Researcher: The target is the UPF0201 protein NSED_09530, or possibly one domain of it: MKIPNIHCKIEMICPVNLSEDPEKVKQAISNIFPFSEIKNENFSIKAQSKELRSLEKIYETIFSTQSQKSYTRNLENNLEDDSTWFFLNKQAAFVEKVAICDEAEESPLGPIKVTLTSSNIDEIIDWIAFPN

The starting binder is a nanobody, numbered sequentially along its chain: QVQLQESGGGLVQAGGSLRLSCAASGNTRRIKAMGWYRQAPGKEREFVAGIDIHGLTIYADSVKGRFTISRDNAKNTVYLQMNSLKPEDTAVYYCAVSRTGWIGDEEDYDYWGQGTQVTVSS

Modelled complex:
Amino acid sequence: MKIPNIHCKIEMICPVNLSEDPEKVKQAISNIFPFSEIKNENFSIKAQSKELRSLEKIYETIFSTQSQKSYTRNLENNLEDDSTWFFLNKQAAFVEKVAICDEAEESPLGPIKVTLTSSNIDEIIDWIAFPN
Amino acid sequence: QVQLQESGGGLVQAGGSLRLSCAASGNTRRIKAMGWYRQAPGKEREFVAGIDIHGLTIYADSVKGRFTISRDNAKNTVYLQMNSLKPEDTAVYYCAVSRTGWIGDEEDYDYWGQGTQVTVSS
Repeated sequence: MKIPNIHCKIEMICPVNLSEDPEKVKQAISNIFPFSEIKNENFSIKAQSKELRSLEKIYETIFSTQSQKSYTRNLENNLEDDSTWFFLNKQAAFVEKVAICDEAEESPLGPIKVTLTSSNIDEIIDWIAFPN
Repeated sequence: QVQLQESGGGLVQAGGSLRLSCAASGNTRRIKAMGWYRQAPGKEREFVAGIDIHGLTIYADSVKGRFTISRDNAKNTVYLQMNSLKPEDTAVYYCAVSRTGWIGDEEDYDYWGQGTQVTVSS
């Protein structure tokens, strides 16, 4: 995987329900987004990174599972100005799997919402969804 | 400069339902999330529920399963459907908006409504 030299802000938020251990939700985010800074909040976990390396597991999953169409659809449909966003299944993240959701409700205890912001957002989408 | 107008509060018996509405007006194009807080007499204001423009919802544990937050993006209006109301739900309910998209903390919200009274009698 070659990481492009592009600035990108990566922001994550995930609900924490009463039945859930906040530390396990932090671990689910860390499983998928290495090198991220994580903050506790009341009923959610927030995380952020400015390093594209934090997307390496997503990049590798798209390549290995040949899921370019699903991710391209979400990234391009959700593109607005310099930002795009998508949902990941929280339960899959607990077991270190990346599973994109089209709707928030596909993740029964709420999804991990990921927002990517960059002045070169089109290049980031191409890098993730069309690996060479 | 965002103005928020809550409506739908009132008096209801325990077990009943109410639907709160909050319409945002003014410079609304940067609103990224909307939420509800409440404050009972003698208590601190507490988070109830929030929703962002992309459909992510977060609920306080005390209301989960009884309250549903929803949003009409075209109208910049958020709704709170409150079912199975209890006397403990009696409070002034405040609508709030966030321009950052974060939902969970009071400091994430930039503008607040004047509040609407909900009273649940036994």

What does the site look like?

Modeller: The nanobody covers target strands and neighbouring loops. In its CDR2, Leu56 and Ile58 lie against target Ile13 and Pro15, while Asp52 and His54 engage target Lys113. In CDR3, Trp102 rests on target Glu11, Met12, Ile13 and Lys46. The framework reaches target Asn17, Leu18 and Phe43. All structures and outcomes here are model predictions, so experiments might show something different.

Researcher: Each round is compared with the parent sequence, the best design so far. In which direction do D105K and D108I push predicted binding?

Modeller: Sharply downward. In CDR3, Asp105 sits near the like-charged target Glu41, and Asp108 forms a salt bridge with target Lys46. Lysine might suit Glu41, but isoleucine cannot keep the bridge. The variant has no reliable placement, so the effects cannot be separated.

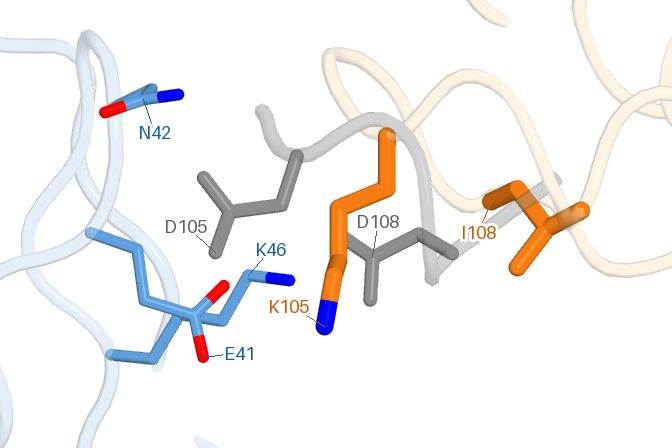
D105K and D108I near target Glu41, Asn42 and Lys46, with old side chains gray, new ones orange and target residues blue. These views use one predicted model apiece and draw its polar contacts as dashes; the discussion ignores those that don't recur across predictions.

Researcher: Imagine a version differing only by G55R, Y59N and W102F. How would its affinity compare?

Modeller: It is predicted to be much lower. Phe102 keeps only target Lys46 from the tryptophan's patch, and framework Asp61 loses its hydrogen bond to the target Leu18 backbone. CDR2 positions 55 and 59 remain peripheral. No single substitution can be blamed.

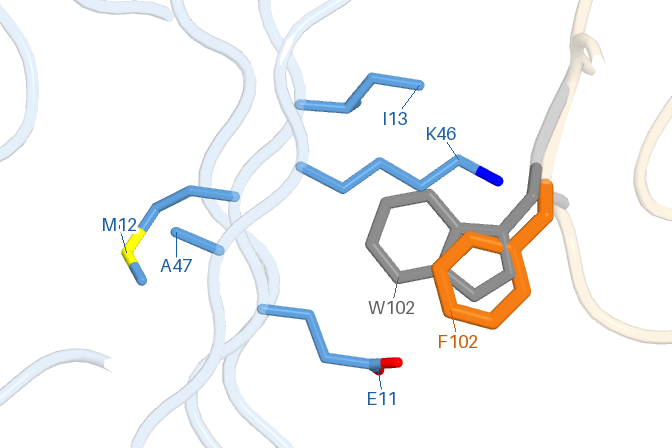
W102F beside target Glu11, Met12, Ile13 and Lys46.

Researcher: True or false: D52P with Y59D would outperform the parent sequence.

Modeller: False, it is predicted to fall far short, with no dependable pose. Proline removes the charge that pairs Asp52 with target Lys113 and may distort CDR2. Tyr59 only grazes target Phe43.

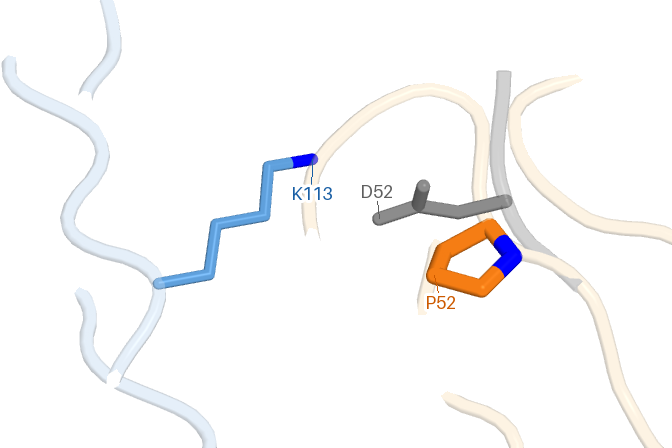
D52P near target Lys113, overlaid on the parent pose.

Researcher: Does a variant with I58N and I103V bind less well?

Modeller: Yes, much less well in the prediction, and its position is uncertain. Ile58 nestles among target Ile13, Pro15 and Phe43, a nonpolar patch that probably suits asparagine poorly. In CDR3, valine shortens a side chain that hardly reaches target Ile13.

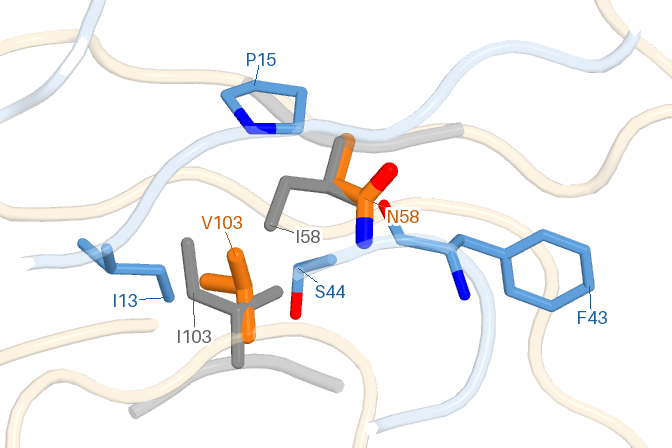
I58N and I103V near target Ile13, Pro15 and Phe43, overlaid on the parent pose.

Researcher: Are Y59M and I103F together expected to enhance or reduce affinity?

Modeller: They are expected to enhance it. Phe103 settles against target Ile13, which isoleucine only brushed, while Met59 stays marginal to target Phe43. The larger ring plausibly buries more nonpolar surface, though its effect is not isolated. Both substitutions enter the parent sequence.

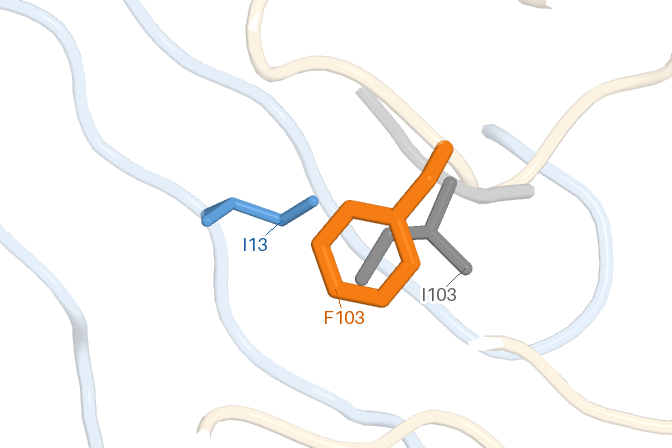
I103F beside target Ile13.

Researcher: Can you tell whether D105E with D108N damages the interface?

Modeller: Predicted binding holds about level. The longer Glu105 hydrogen bonds to the side chain and backbone of target Asn42. Asn108 gives up the bridge to target Lys46, but also removes a negative charge near target Glu41. Gains and losses may cancel, and the parent sequence stays.

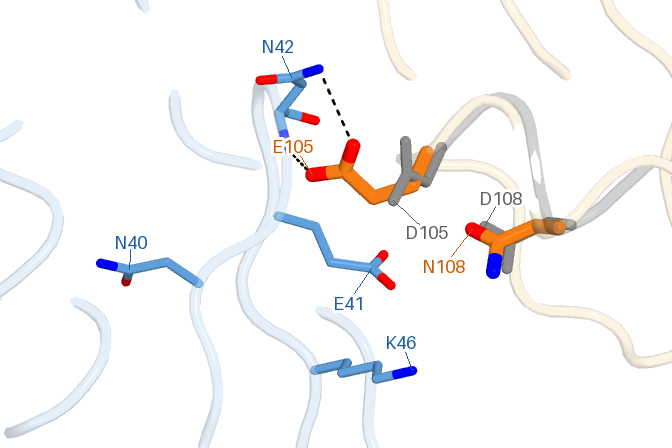
D105E and D108N near target Glu41, Asn42 and Lys46.

Researcher: Which way do H54V and F103L move binding?

Modeller: Steeply down, with no convincing pose predicted. His54 touches and hydrogen bonds to target Trp85 and Lys113, and valine's side chain cannot form such bonds. Leucine also removes the ring lying against target Ile13. Either loss could matter.

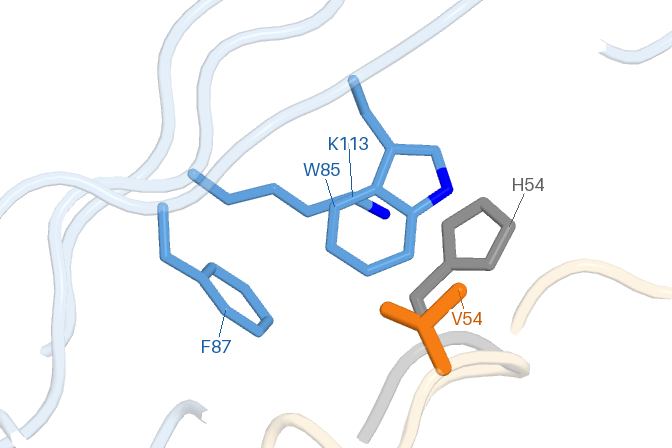
H54V near target Trp85, Phe87 and Lys113.

Researcher: Suppose the only differences are D52G, L56G and D105Y. How does affinity compare?

Modeller: The prediction is far lower, and the binder finds no settled position. The glycines remove the bridge to target Lys113 and the leucine covering target Ile13, Pro15 and Pro111. They may also loosen CDR2. What Tyr105 does near target Glu41 is unresolved.

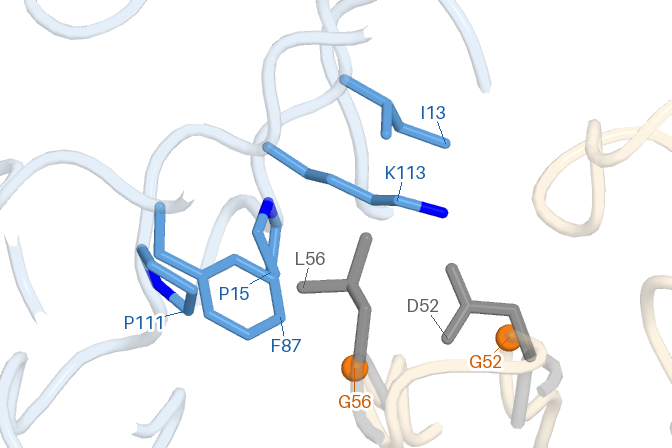
L56G and D52G near target Ile13, Pro15, Pro111 and Lys113, overlaid on the parent pose.

Researcher: True or false: M59Y with D108M would beat the parent sequence.

Modeller: False, it is predicted to do much worse. The restored Tyr59 still only skims target Phe43. Met108 loses the bridge to target Lys46 and finds no lasting partner, while binder Trp102 leaves target Glu11, Met12 and Ile13. Position 108 may help hold CDR3 in place.

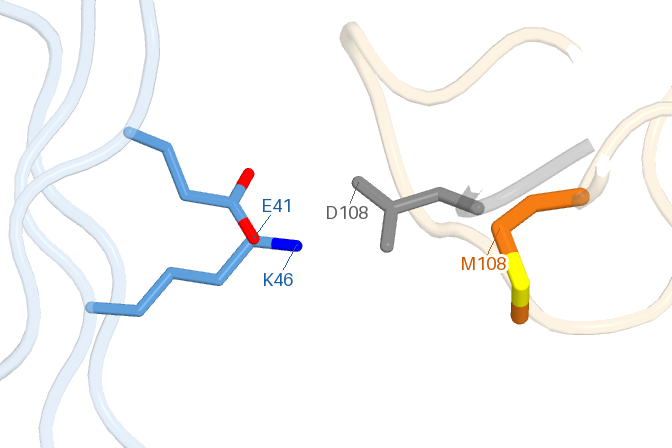
D108M near target Glu41 and Lys46.

Researcher: Do W102Y and G104I make it bind less well?

Modeller: Yes, the predicted loss is large. Tyr102 hydrogen bonds to target Glu11 but surrenders the tryptophan's broad packing. Ile104 meets target Asn42, and binder His54 gains a bond to target Glu80. These additions apparently cannot compensate, and replacing glycine may also strain CDR3.

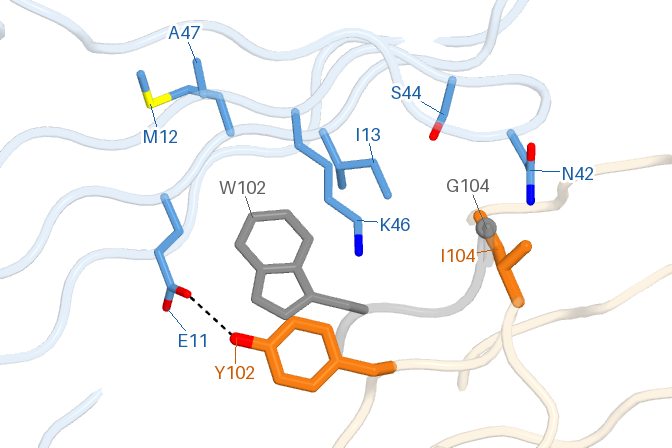
W102Y and G104I near target Glu11, Ile13, Asn42 and Lys46.

Researcher: Is D52I with I58F expected to be affinity-enhancing or affinity-reducing?

Modeller: It is expected to be strongly reducing, without a trustworthy pose. Isoleucine cannot pair with the charge of target Lys113, and a rigid phenyl ring may fit poorly between target Pro15 and Phe43.

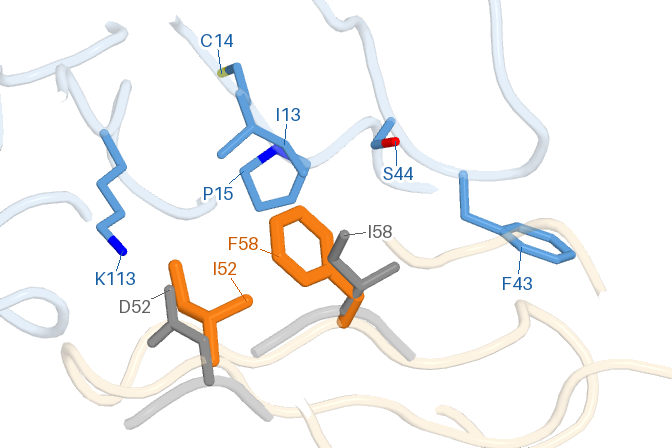
I58F and D52I near target Ile13, Pro15, Phe43 and Lys113, overlaid on the parent pose.

Researcher: Do H54V, L56Q and T57L harm the interface?

Modeller: Yes, predicted binding suffers badly, and the placement is unreliable. Valine again removes the histidine's hydrogen bonding, while glutamine brings a polar amide to target Ile13, Pro15 and Pro111. Their CDR2 neighbour Thr57 has only slight contact with target Pro15 to lose.

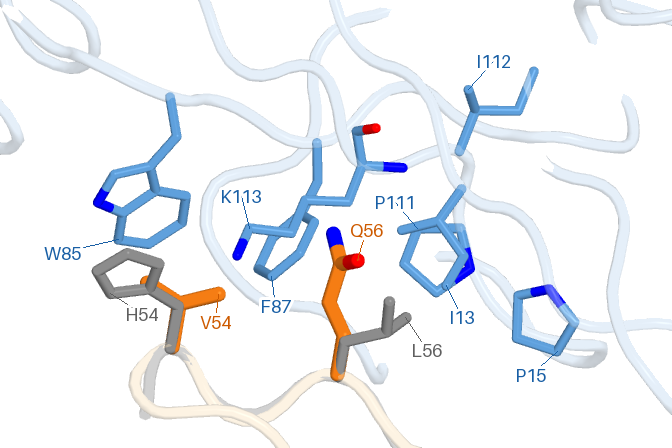
L56Q and H54V near target Ile13, Pro15, Trp85 and Lys113, overlaid on the parent pose.

Researcher: In which direction do L56F and I58V push binding?

Modeller: Far downward, by prediction. Phe56 keeps the leucine's partners and adds target Phe87, but Val58 loses target Ile13 and Pro15, retaining only Phe43. The pose shifts, suggesting that this redistribution of bulk disturbs the fit.

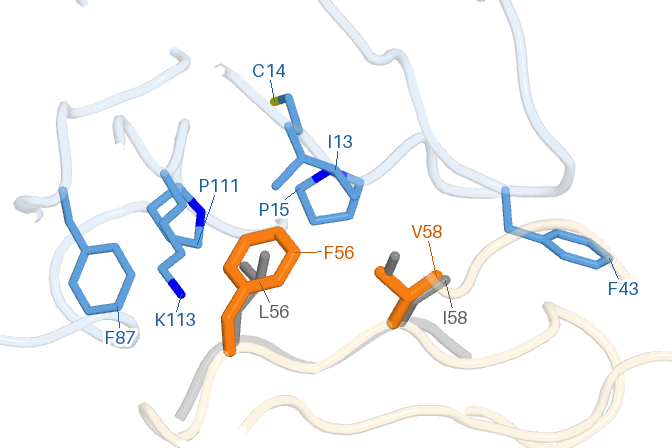
L56F and I58V near target Ile13, Pro15, Phe43 and Phe87.

Researcher: Picture the parent sequence with just D105T and D108A. How would affinity compare?

Modeller: It is predicted to be lower. Both negative charges near target Glu41 go, but Thr105 scarcely reaches that residue and Ala108 cannot bridge to target Lys46. Binder Trp102 also loses target Met12. Relieving repulsion seems not to repay these losses.

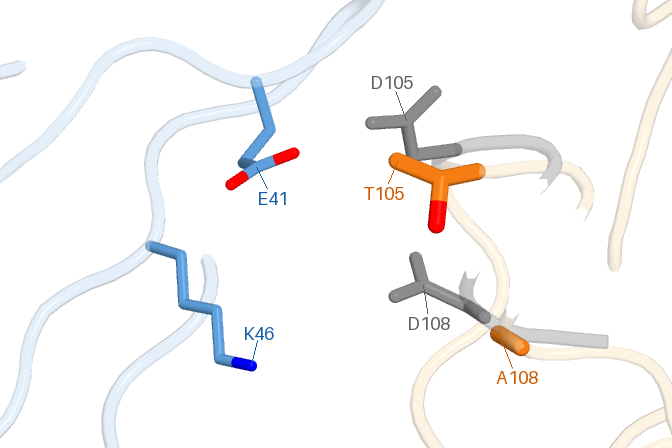
D105T and D108A near target Glu41 and Lys46.

Researcher: True or false: I58M with W102V would outperform the parent sequence.

Modeller: False, it is predicted to trail by a wide margin. Met58 trades target Ile13 for Ser44, and Val102, probably too small for the patch, keeps only target Lys46. Binder Asp105 gains a hydrogen bond to target Asn42, while binder Asp61 leaves target Phe43.

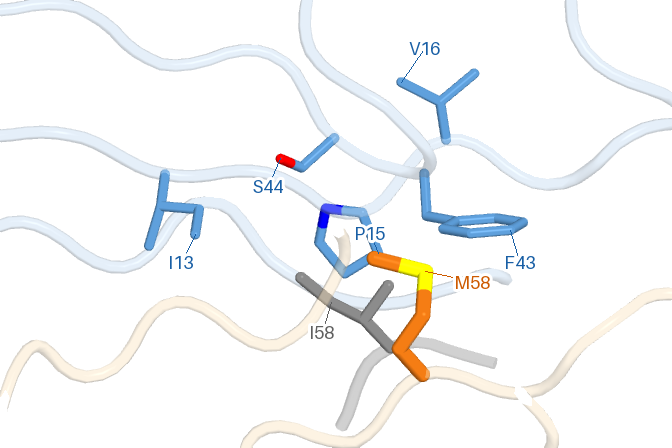
I58M near target Ile13, Pro15, Phe43 and Ser44.

Researcher: Does a variant with I58V, M59W and D105H bind less well?

Modeller: Yes, predicted binding weakens. His105 hydrogen bonds to target Glu41, and the binder's Gly104 backbone to target Asn42. However, the shorter Val58 loses target Ile13, Trp59 stays peripheral, and binder Asp61 loses its Leu18 bond and Phe43 contact on the target. The losses seem to dominate.

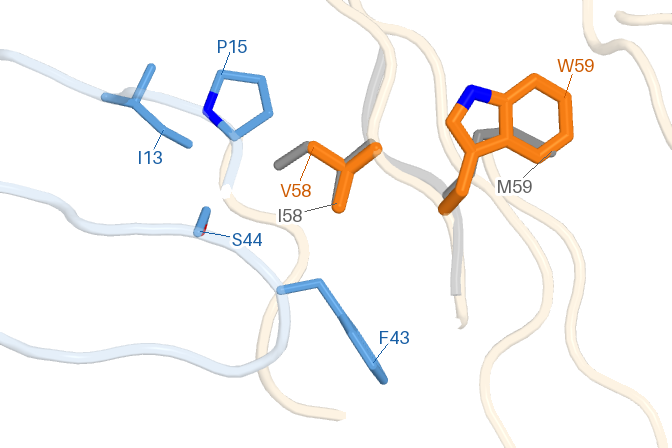
I58V and M59W near target Ile13, Pro15 and Phe43.

Researcher: Should R30S, T57I and W102F enhance or reduce affinity?

Modeller: They are expected to enhance it greatly, and all enter the parent sequence. Phe102 keeps target Glu11, Ile13 and Lys46, giving up Met12. The binder's Gly104 backbone now hydrogen bonds to target Glu41, and its Asp105 to target Asn42, although Asp61 leaves target Phe43. Ser30 in CDR1 makes no lasting contact, and Ile57 only grazes target Pro15.

CDR3 may simply sit better. But W102F also appears in a much poorer variant, with different companions and no Phe103, so it cannot take the credit alone.

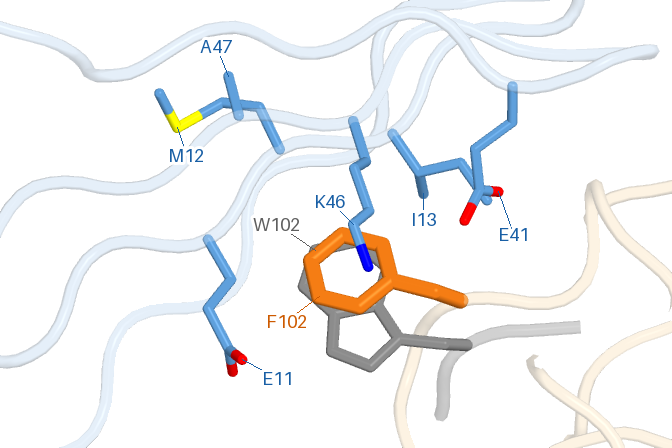
W102F near target Glu11, Ile13, Glu41 and Lys46.

Researcher: Can you tell whether R29Y with I58Y damages the interface?

Modeller: Yes, predicted binding drops sharply. CDR1 position 29 has no stable target contact either way. Ile58 by now touches only target Pro15, and tyrosine adds Phe43 and Ser44. Yet binder Leu56 and Phe103 both lose target Ile13, and the Gly104 bond to target Glu41 disappears. The ring may be displacing its neighbours.

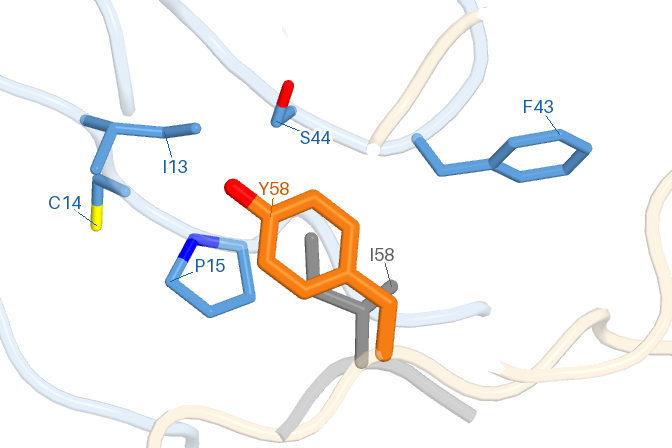
I58Y near target Ile13, Pro15, Phe43 and Ser44.

Researcher: Which design is best overall?

Modeller: The one carrying R30S, T57I, Y59M, W102F and I103F, which has a confident modelled interface and is predicted to bind far better than the start: QVQLQESGGGLVQAGGSLRLSCAASGNTRSIKAMGWYRQAPGKEREFVAGIDIHGLIIMADSVKGRFTISRDNAKNTVYLQMNSLKPEDTAVYYCAVSRTGFFGDEEDYDYWGQGTQVTVSS

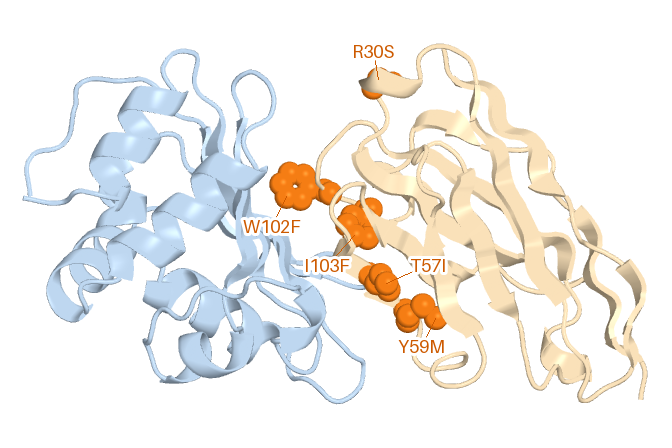
The final complex, with the target pale blue, the binder pale orange and side chains differing from the start as orange spheres.

Researcher: What does this target want from a binder?

Modeller: The predictions favor nonpolar cover over target Ile13 and Pro15, supplied by the binder's aliphatic Leu56 and Ile58 and aromatic Phe102 and Phe103. Around that, they favor an acid at binder position 52 and a hydrogen-bonding histidine at 54 for target Lys113 and Trp85. They also favor Gly104 and an acid at 105 bonding to the target's Glu41 to Phe43 loop, with Asp108 facing target Lys46. In the framework, Phe47 meets target Phe43, while Asp61 and Lys64 bond to target Leu18 and Asn17.

They disfavor variants that replace binder Asp52 or His54, resize or add polarity at 56 and 58, put valine or tyrosine at 102, or make 108 nonpolar. Because substitutions always come in groups, these preferences are inferences, and an added contact appears of little value when others are lost around it.